Nanobody replacements against a LysR family transcriptional regulator

The starting design was a nanobody (VHH) set against a mostly helical surface of a LysR family transcriptional regulator from Bacillales; the target sequence may be just one domain. Every structure and effect here came from comparing computed predictions, not from measurement.

Target sequence: MEYRDWQILHMLYQEQNITKTAQALYISQPALTKRLRQIEKEFDVQIVQRGPRGVQFTPEGEYLARCADEMLLRLRKIKEHVANMKETVTGTLRLGVSNYFARCQLPRLLKLFHRSILVWS

Starting nanobody: QVQLVESGGGLVQAGGSLRLSCAVSGRTDSIRAVGWFRQAPGKEREFVAGIFLALGTTYVADSAKGRFTISRDNAKNSVYLQMDSLKPEDTALYYCAALDHLISRKDFKPSDMDYWGQGTQVTVSS

Folding the sequences together gives this model.
Amino acid sequence: MEYRDWQILHMLYQEQNITKTAQALYISQPALTKRLRQIEKEFDVQIVQRGPRGVQFTPEGEYLARCADEMLLRLRKIKEHVANMKETVTGTLRLGVSNYFARCQLPRLLKLFHRSILVWS
Amino acid sequence: QVQLVESGGGLVQAGGSLRLSCAVSGRTDSIRAVGWFRQAPGKEREFVAGIFLALGTTYVADSAKGRFTISRDNAKNSVYLQMDSLKPEDTALYYCAALDHLISRKDFKPSDMDYWGQGTQVTVSS
């Protein structure tokens, strides 16, 4: 299972349509069908079957689609958390340095920085 | 568990614009999709627009297509409905709704929603 496979399962369940899924993911229908068959071989299951209105998910396919949705949501939350960590750290450092720097600590920080360079040389 | 609070409703002239907000709080980890629904007096509650949170895919009902846009702000846990080119026929009580189970876009119905807001009134005058 690769990231693209989770996207295929999620989008196919969302659209219930092979053509619309391929269009949404910017791939050809033959490429989509090939990946779907590879997922089916990996799990030894049938994910979809022909129905009166096109695509119909099997119970196993619905389970895999639910797993795909969970994996994609988790990845999104991880990316958001990492992004917030960068903004929080940067914002806190800038704000803390700005207040502290303006009042008292610039000469002391420069002195420590200067000492570190001399030790290094 | 999950709480939904709508805001941004009001009175607006035909052709005007309005932006509705839905703040989502509580156990938001399980929320998979958020939708906007509306109910005019004497009519059934109907789908307006929805967003699937996994990939951010959006859908808009035919009656609102090209006029309404649904979006999200993950940092604020909020979902928005931008309503442009408003018509008197858009007058309704607008509800935010959320679900914590997997559905397809074709099954975006009031009976499929797990959580509802209280609604915000939108009135479009001629």

Numbering runs sequentially along each chain, not by an antibody scheme. In CDR2, binder F52, A54, L55, T57 and Y59 lay against target H10, Q14, E15, L72 and L73, and the backbone of binder L53 hydrogen-bonded to target R76. In CDR3, binder L102, S104 and R105 met target residues Y13 to Q16, with L102 also reaching target A65, R66 and D69. CDR1 supplied salt bridges, from binder D29 to target K77 and from binder R32 to target D69 and E70. Framework R72 and N74 sat by target R76.

Each round made replacements in the binder and was compared with the incumbent, the best design so far.

Round 1. Grafting S104P and R105W onto the starting design improved its predicted grip on the target. In CDR3, P104 kept serine's contact with target Q16 and added target Y13. W105 kept the backbone hydrogen bond to target Q14 and rested against target E15, giving up arginine's salt bridge to E15 and its like-charge approach to target K20, although binder K106 now neared K20. Nonpolar rings may suit this edge, but neither replacement could be credited alone. The pair became the incumbent.

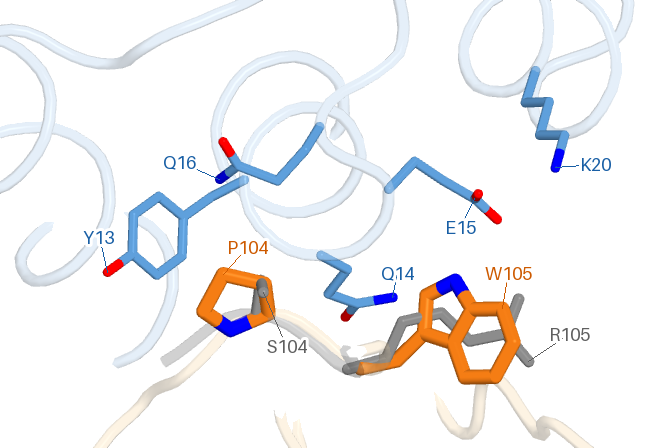
S104P and R105W beside target Y13, Q14, E15, Q16 and K20, with old side chains in gray, new ones in orange and target residues in blue. Each close-up shows one of several predicted models, with close polar atoms joined by dashes; the text counts only contacts that most of the models share.

Round 2. The L55I variant was predicted to bind worse and was dropped. In CDR2, leucine had touched target Q7, H10 and L72, and isoleucine missed Q7. Binder Y59 and W105 also lost their hydrogen bonds to target Q14. Branching nearer the backbone may have unsettled the fit despite similar hydrophobicity.

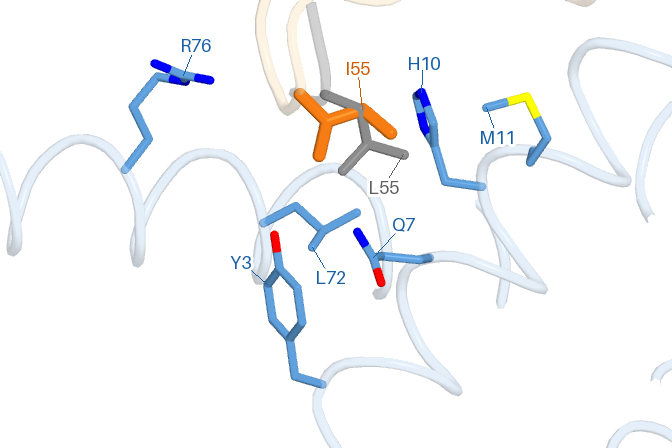
L55I with target Q7, H10, M11 and L72.

Round 3. With A54M, the binder was expected to bind less tightly. Methionine kept this CDR2 position's contacts with target H10 and L73 and added target L72, but the pose shifted. Binder L53 lost its backbone hydrogen bond to target R76, and binder L55 moved from target Q7 and H10 toward M11. The space probably suited only a small side chain, and A54 stayed.

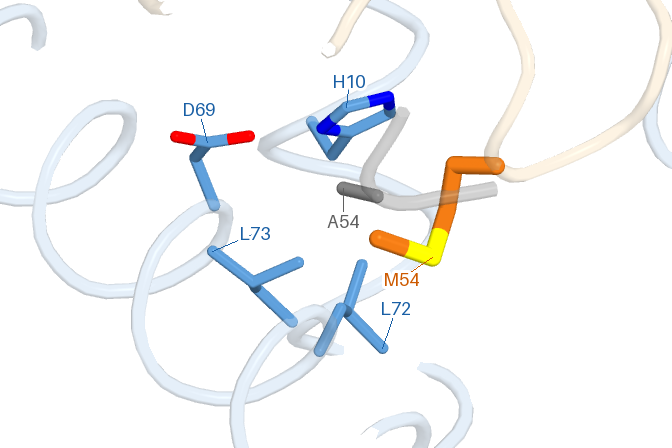
A54M with target H10, D69, L72 and L73.

Round 4. Introducing L55S lowered predicted binding sharply, and the complex could no longer be placed reliably. Small, polar serine presumably could not cover the surface that leucine had filled among target Q7, H10 and L72. L55 stayed.

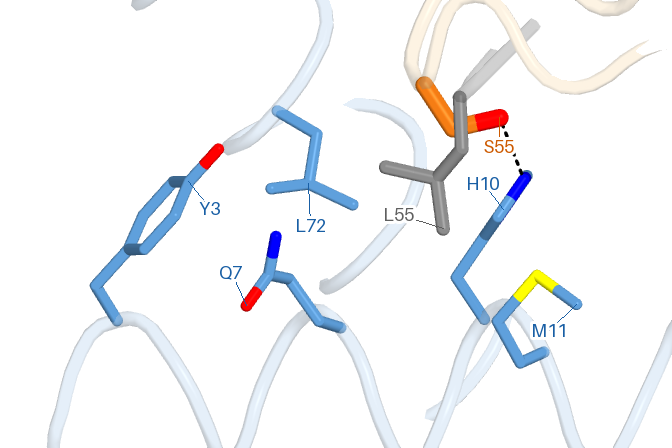
L55S with target Q7, H10, M11 and L72.

Round 5. With L53M and L55Y, the modelled association seemed to deteriorate severely, leaving no trustworthy arrangement to inspect. The pair altered both the residue whose backbone bonded to target R76 and the leucine against target H10 and L72. Tyrosine may have been too bulky at a position already sensitive to change, but the effects were not separated. Both were discarded.

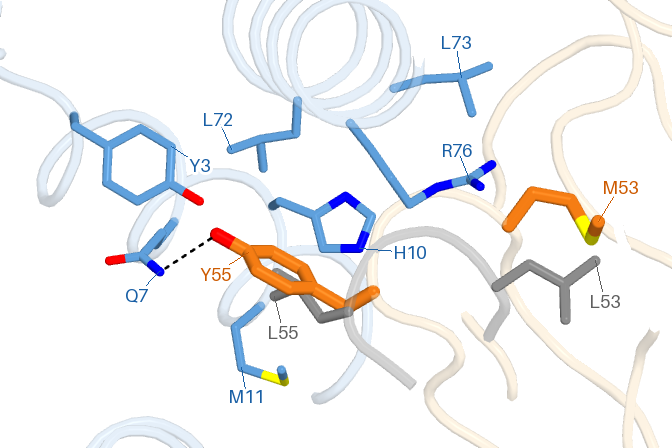
L53M and L55Y with target H10, L72, L73 and R76.

Round 6. Grafting P104S and D112E onto the incumbent loosened its predicted grip. Serine hydrogen-bonded to the backbone of target Q14 but gave up proline's contacts with target Y13 and Q16. Position 112, also in CDR3, made no lasting contact as either acid. Losing proline was the likelier cause, though it was not isolated here. Neither was kept.

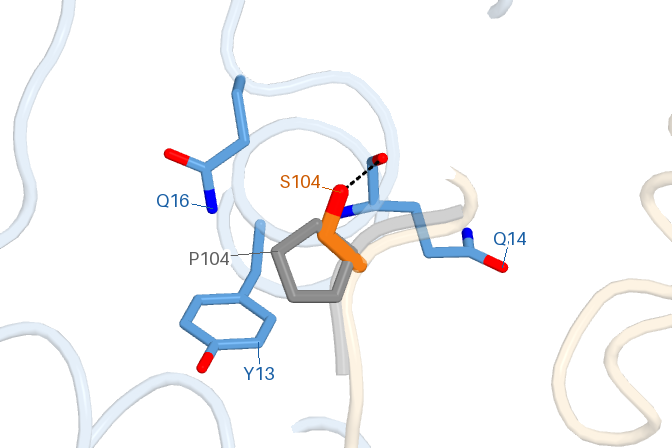
P104S with target Y13, Q14 and Q16.

Round 7. The L53K and A54L variant was predicted to bind far worse and was dropped, its position on the target left uncertain. Lysine would bring positive charge near target R76, and leucine would crowd the space that alanine had occupied by target H10 and L73. The latter idea agreed with round 3, but either replacement could have been responsible.

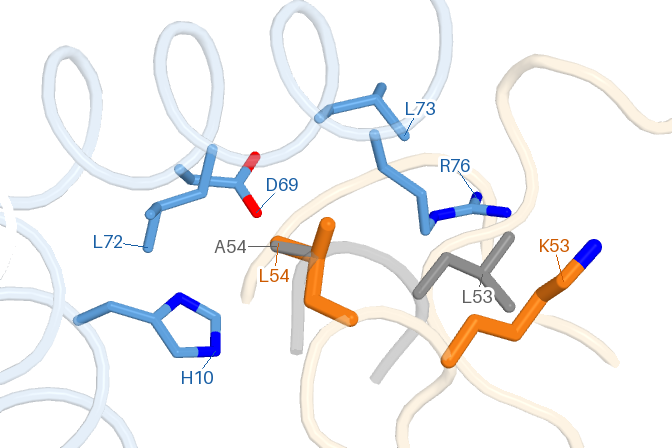
L53K and A54L with target H10, L72, L73 and R76.

Round 8. With Y59S, the binder was expected to bind much less tightly, and no dependable docking emerged. This CDR2 tyrosine had hydrogen-bonded to target Q14 and E15 while lying against E15. Serine retained a hydroxyl but probably lacked the reach to use it, as well as the ring's surface. Y59 stayed.

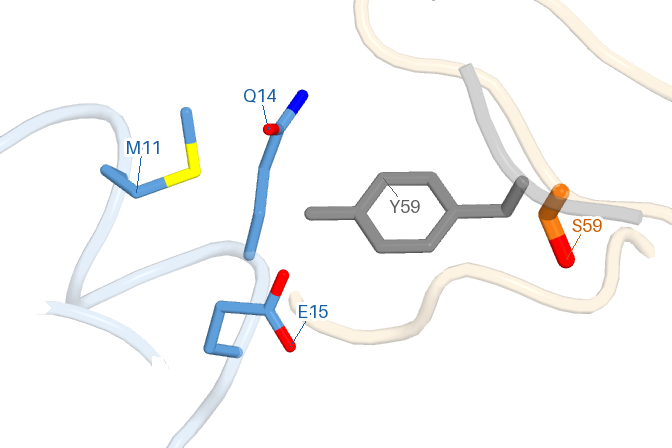
Y59S with target M11, Q14 and E15.

Round 9. Introducing P104A lowered predicted binding. Alanine still touched target Q16 but lost target Y13, and a regained contact between binder L102 and target A65 did not compensate. This single replacement showed that proline itself mattered, probably by meeting Y13 and perhaps by stiffening CDR3. P104 stayed.

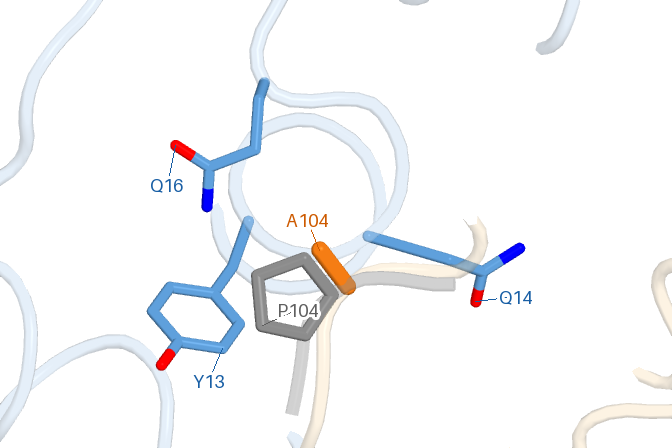
P104A with target Y13, Q14 and Q16.

Round 10. With Y59W, the modelled association seemed to deteriorate. Tryptophan held no consistent contact with the target, forfeiting tyrosine's hydrogen bonds to target Q14 and E15. Taken with round 8, this suggested that the site needed a ring with a hydroxyl at its tip. The incumbent stood.

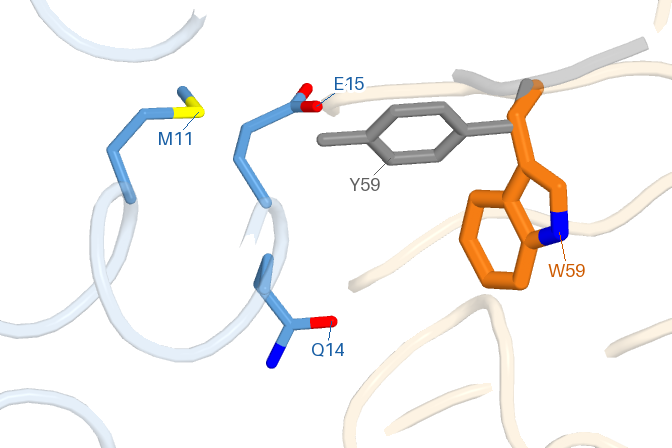
Y59W with target M11, Q14 and E15.

Round 11. Grafting L102V onto the incumbent left its predicted grip about unchanged. Valine touched target Y13 and D69 just as leucine had, so a shorter aliphatic side chain apparently sufficed at this CDR3 position. With nothing gained, L102 stayed.

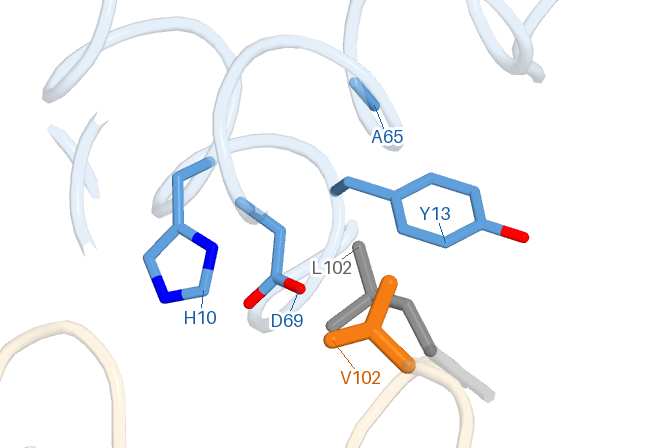
L102V with target H10, Y13, A65 and D69.

Round 12. The L53W and W105R variant was predicted to bind worse and was dropped. W53 kept the backbone hydrogen bond to target R76 and added contact with target L73, while binder R72 lost its side-chain contact with R76. R105 kept the backbone bond to target Q14 and restored the salt bridge to target E15, but again brought its charge near target K20. That repulsion or the bulk at 53 might have outweighed the new contacts; the round could not tell which.

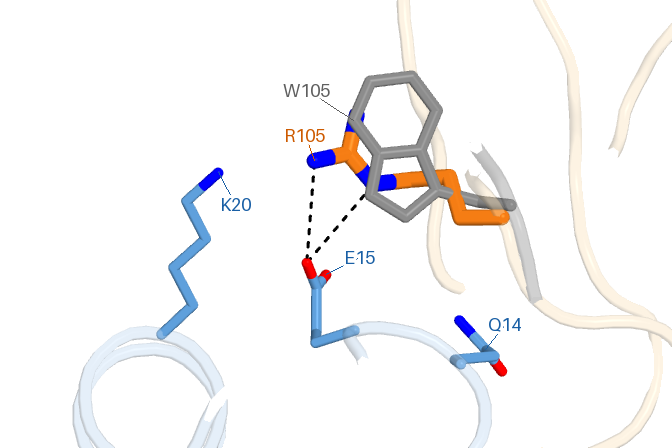
W105R with target Q14, E15 and K20.

Round 13. With R32S, the binder was expected to bind more tightly. In CDR1, arginine had formed a salt bridge with target D69 and leaned on target L73. Serine instead hydrogen-bonded to D69, and binder L102 regained target A65. A compact polar group may have let the neighboring loop settle closer, without the cost of ordering a long, charged side chain. This became the incumbent.

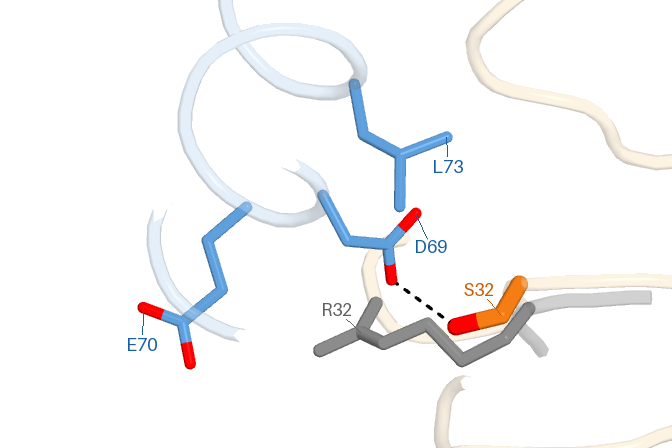
R32S with target D69, E70 and L73.

Round 14. Introducing F52Y raised predicted binding. At this CDR2 position, both rings lay against target H10 and Q14. A hydroxyl could plausibly suit those polar neighbors, but no new hydrogen bond appeared, so the contacts did not explain the gain. The variant became the incumbent.

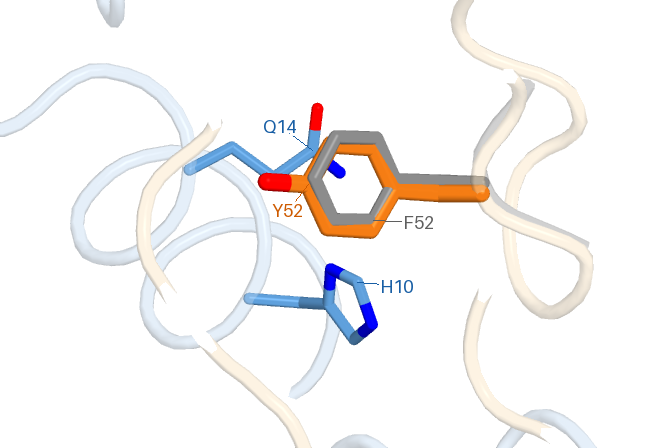
F52Y with target H10 and Q14.

Round 15. With F108L, the modelled association seemed to deteriorate. Neither side chain at this CDR3 position kept in touch with the target, so the contacts offered no explanation. Phenylalanine may have supported the loop from within the nanobody, and it was retained.

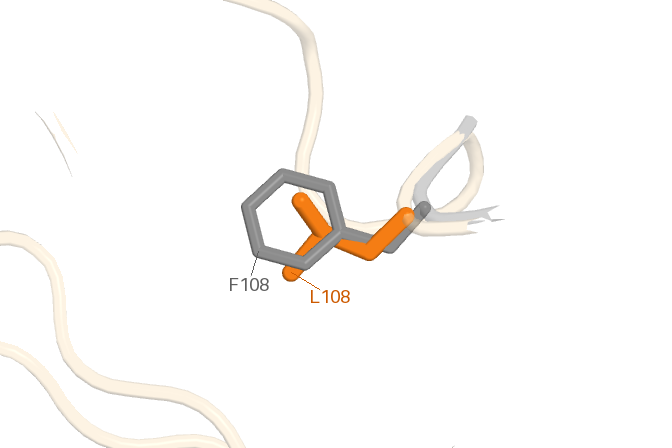
F108L, with no target residue near enough to be drawn.

Round 16. Grafting L53F and L55D onto the incumbent greatly loosened its predicted grip, and the binder found no credible placement. L53 had bonded to target R76 through its backbone, whereas L55 had used its side chain against target H10 and L72. Burying aspartate's charge there would probably be costly, though the pair alone could not establish that. Both were discarded.

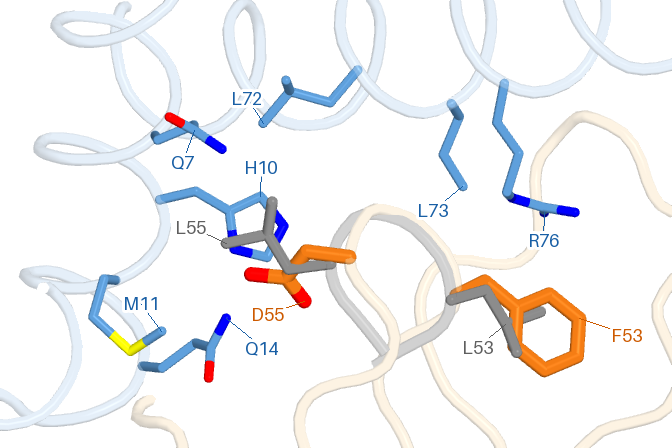
L53F and L55D, laid onto the earlier design's pose, with target H10, L72, L73 and R76.

Round 17. The L53F variant showed no real gain or loss in predicted binding. The backbone hydrogen bond to target R76 survived, as expected of a bond that needs no particular side chain, and binder L55 gained contact with target M11. This pointed to L55D as the main cause of the loss in round 16. L53 stayed.

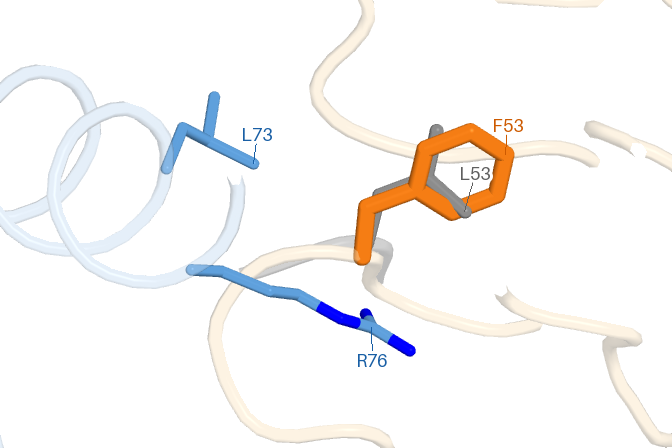
L53F with target L73 and R76.

The best design overall was that of round 14, carrying R32S, F52Y, S104P and R105W. It was predicted to bind far better than the start, with a confidently modelled interface.

Final nanobody: QVQLVESGGGLVQAGGSLRLSCAVSGRTDSISAVGWFRQAPGKEREFVAGIYLALGTTYVADSAKGRFTISRDNAKNSVYLQMDSLKPEDTALYYCAALDHLIPWKDFKPSDMDYWGQGTQVTVSS

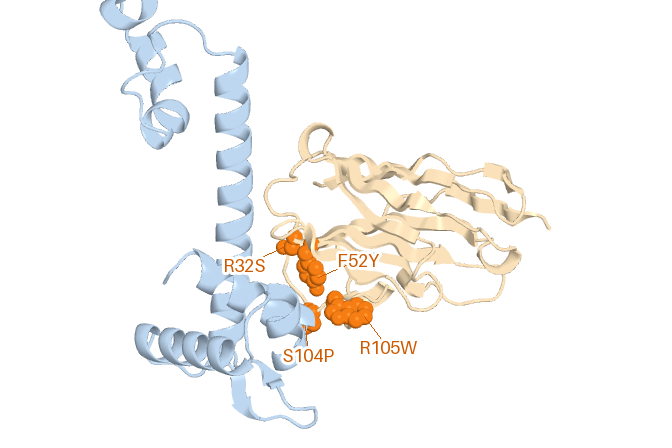
The whole final complex, with the target in pale blue, the binder in pale orange and the side chains that differ from the start as orange spheres.

The predictions favored an interface centered on CDR2: leucine at 55 against target H10 and L72, small alanine at 54 by target H10 and L73, tyrosine at 59 bonding to target Q14 and E15, and tyrosine at 52 against target H10 and Q14. Binder position 53 bonded to target R76 through its backbone and accepted leucine or phenylalanine. Around this core, they favored serine at 32 for target D69, leucine or valine at 102 by target Y13 and D69, and proline at 104 against target Y13 and Q16. Tryptophan at 105 lay against target E15 in the best design, though it was never tested alone.

The predictions argued against enlarging binder A54, changing the shape or polarity of L55, or replacing Y59, P104 or even the noncontacting F108. Salt bridges and extra contacts were no guarantee of better predicted binding, and close fit seemed to matter more.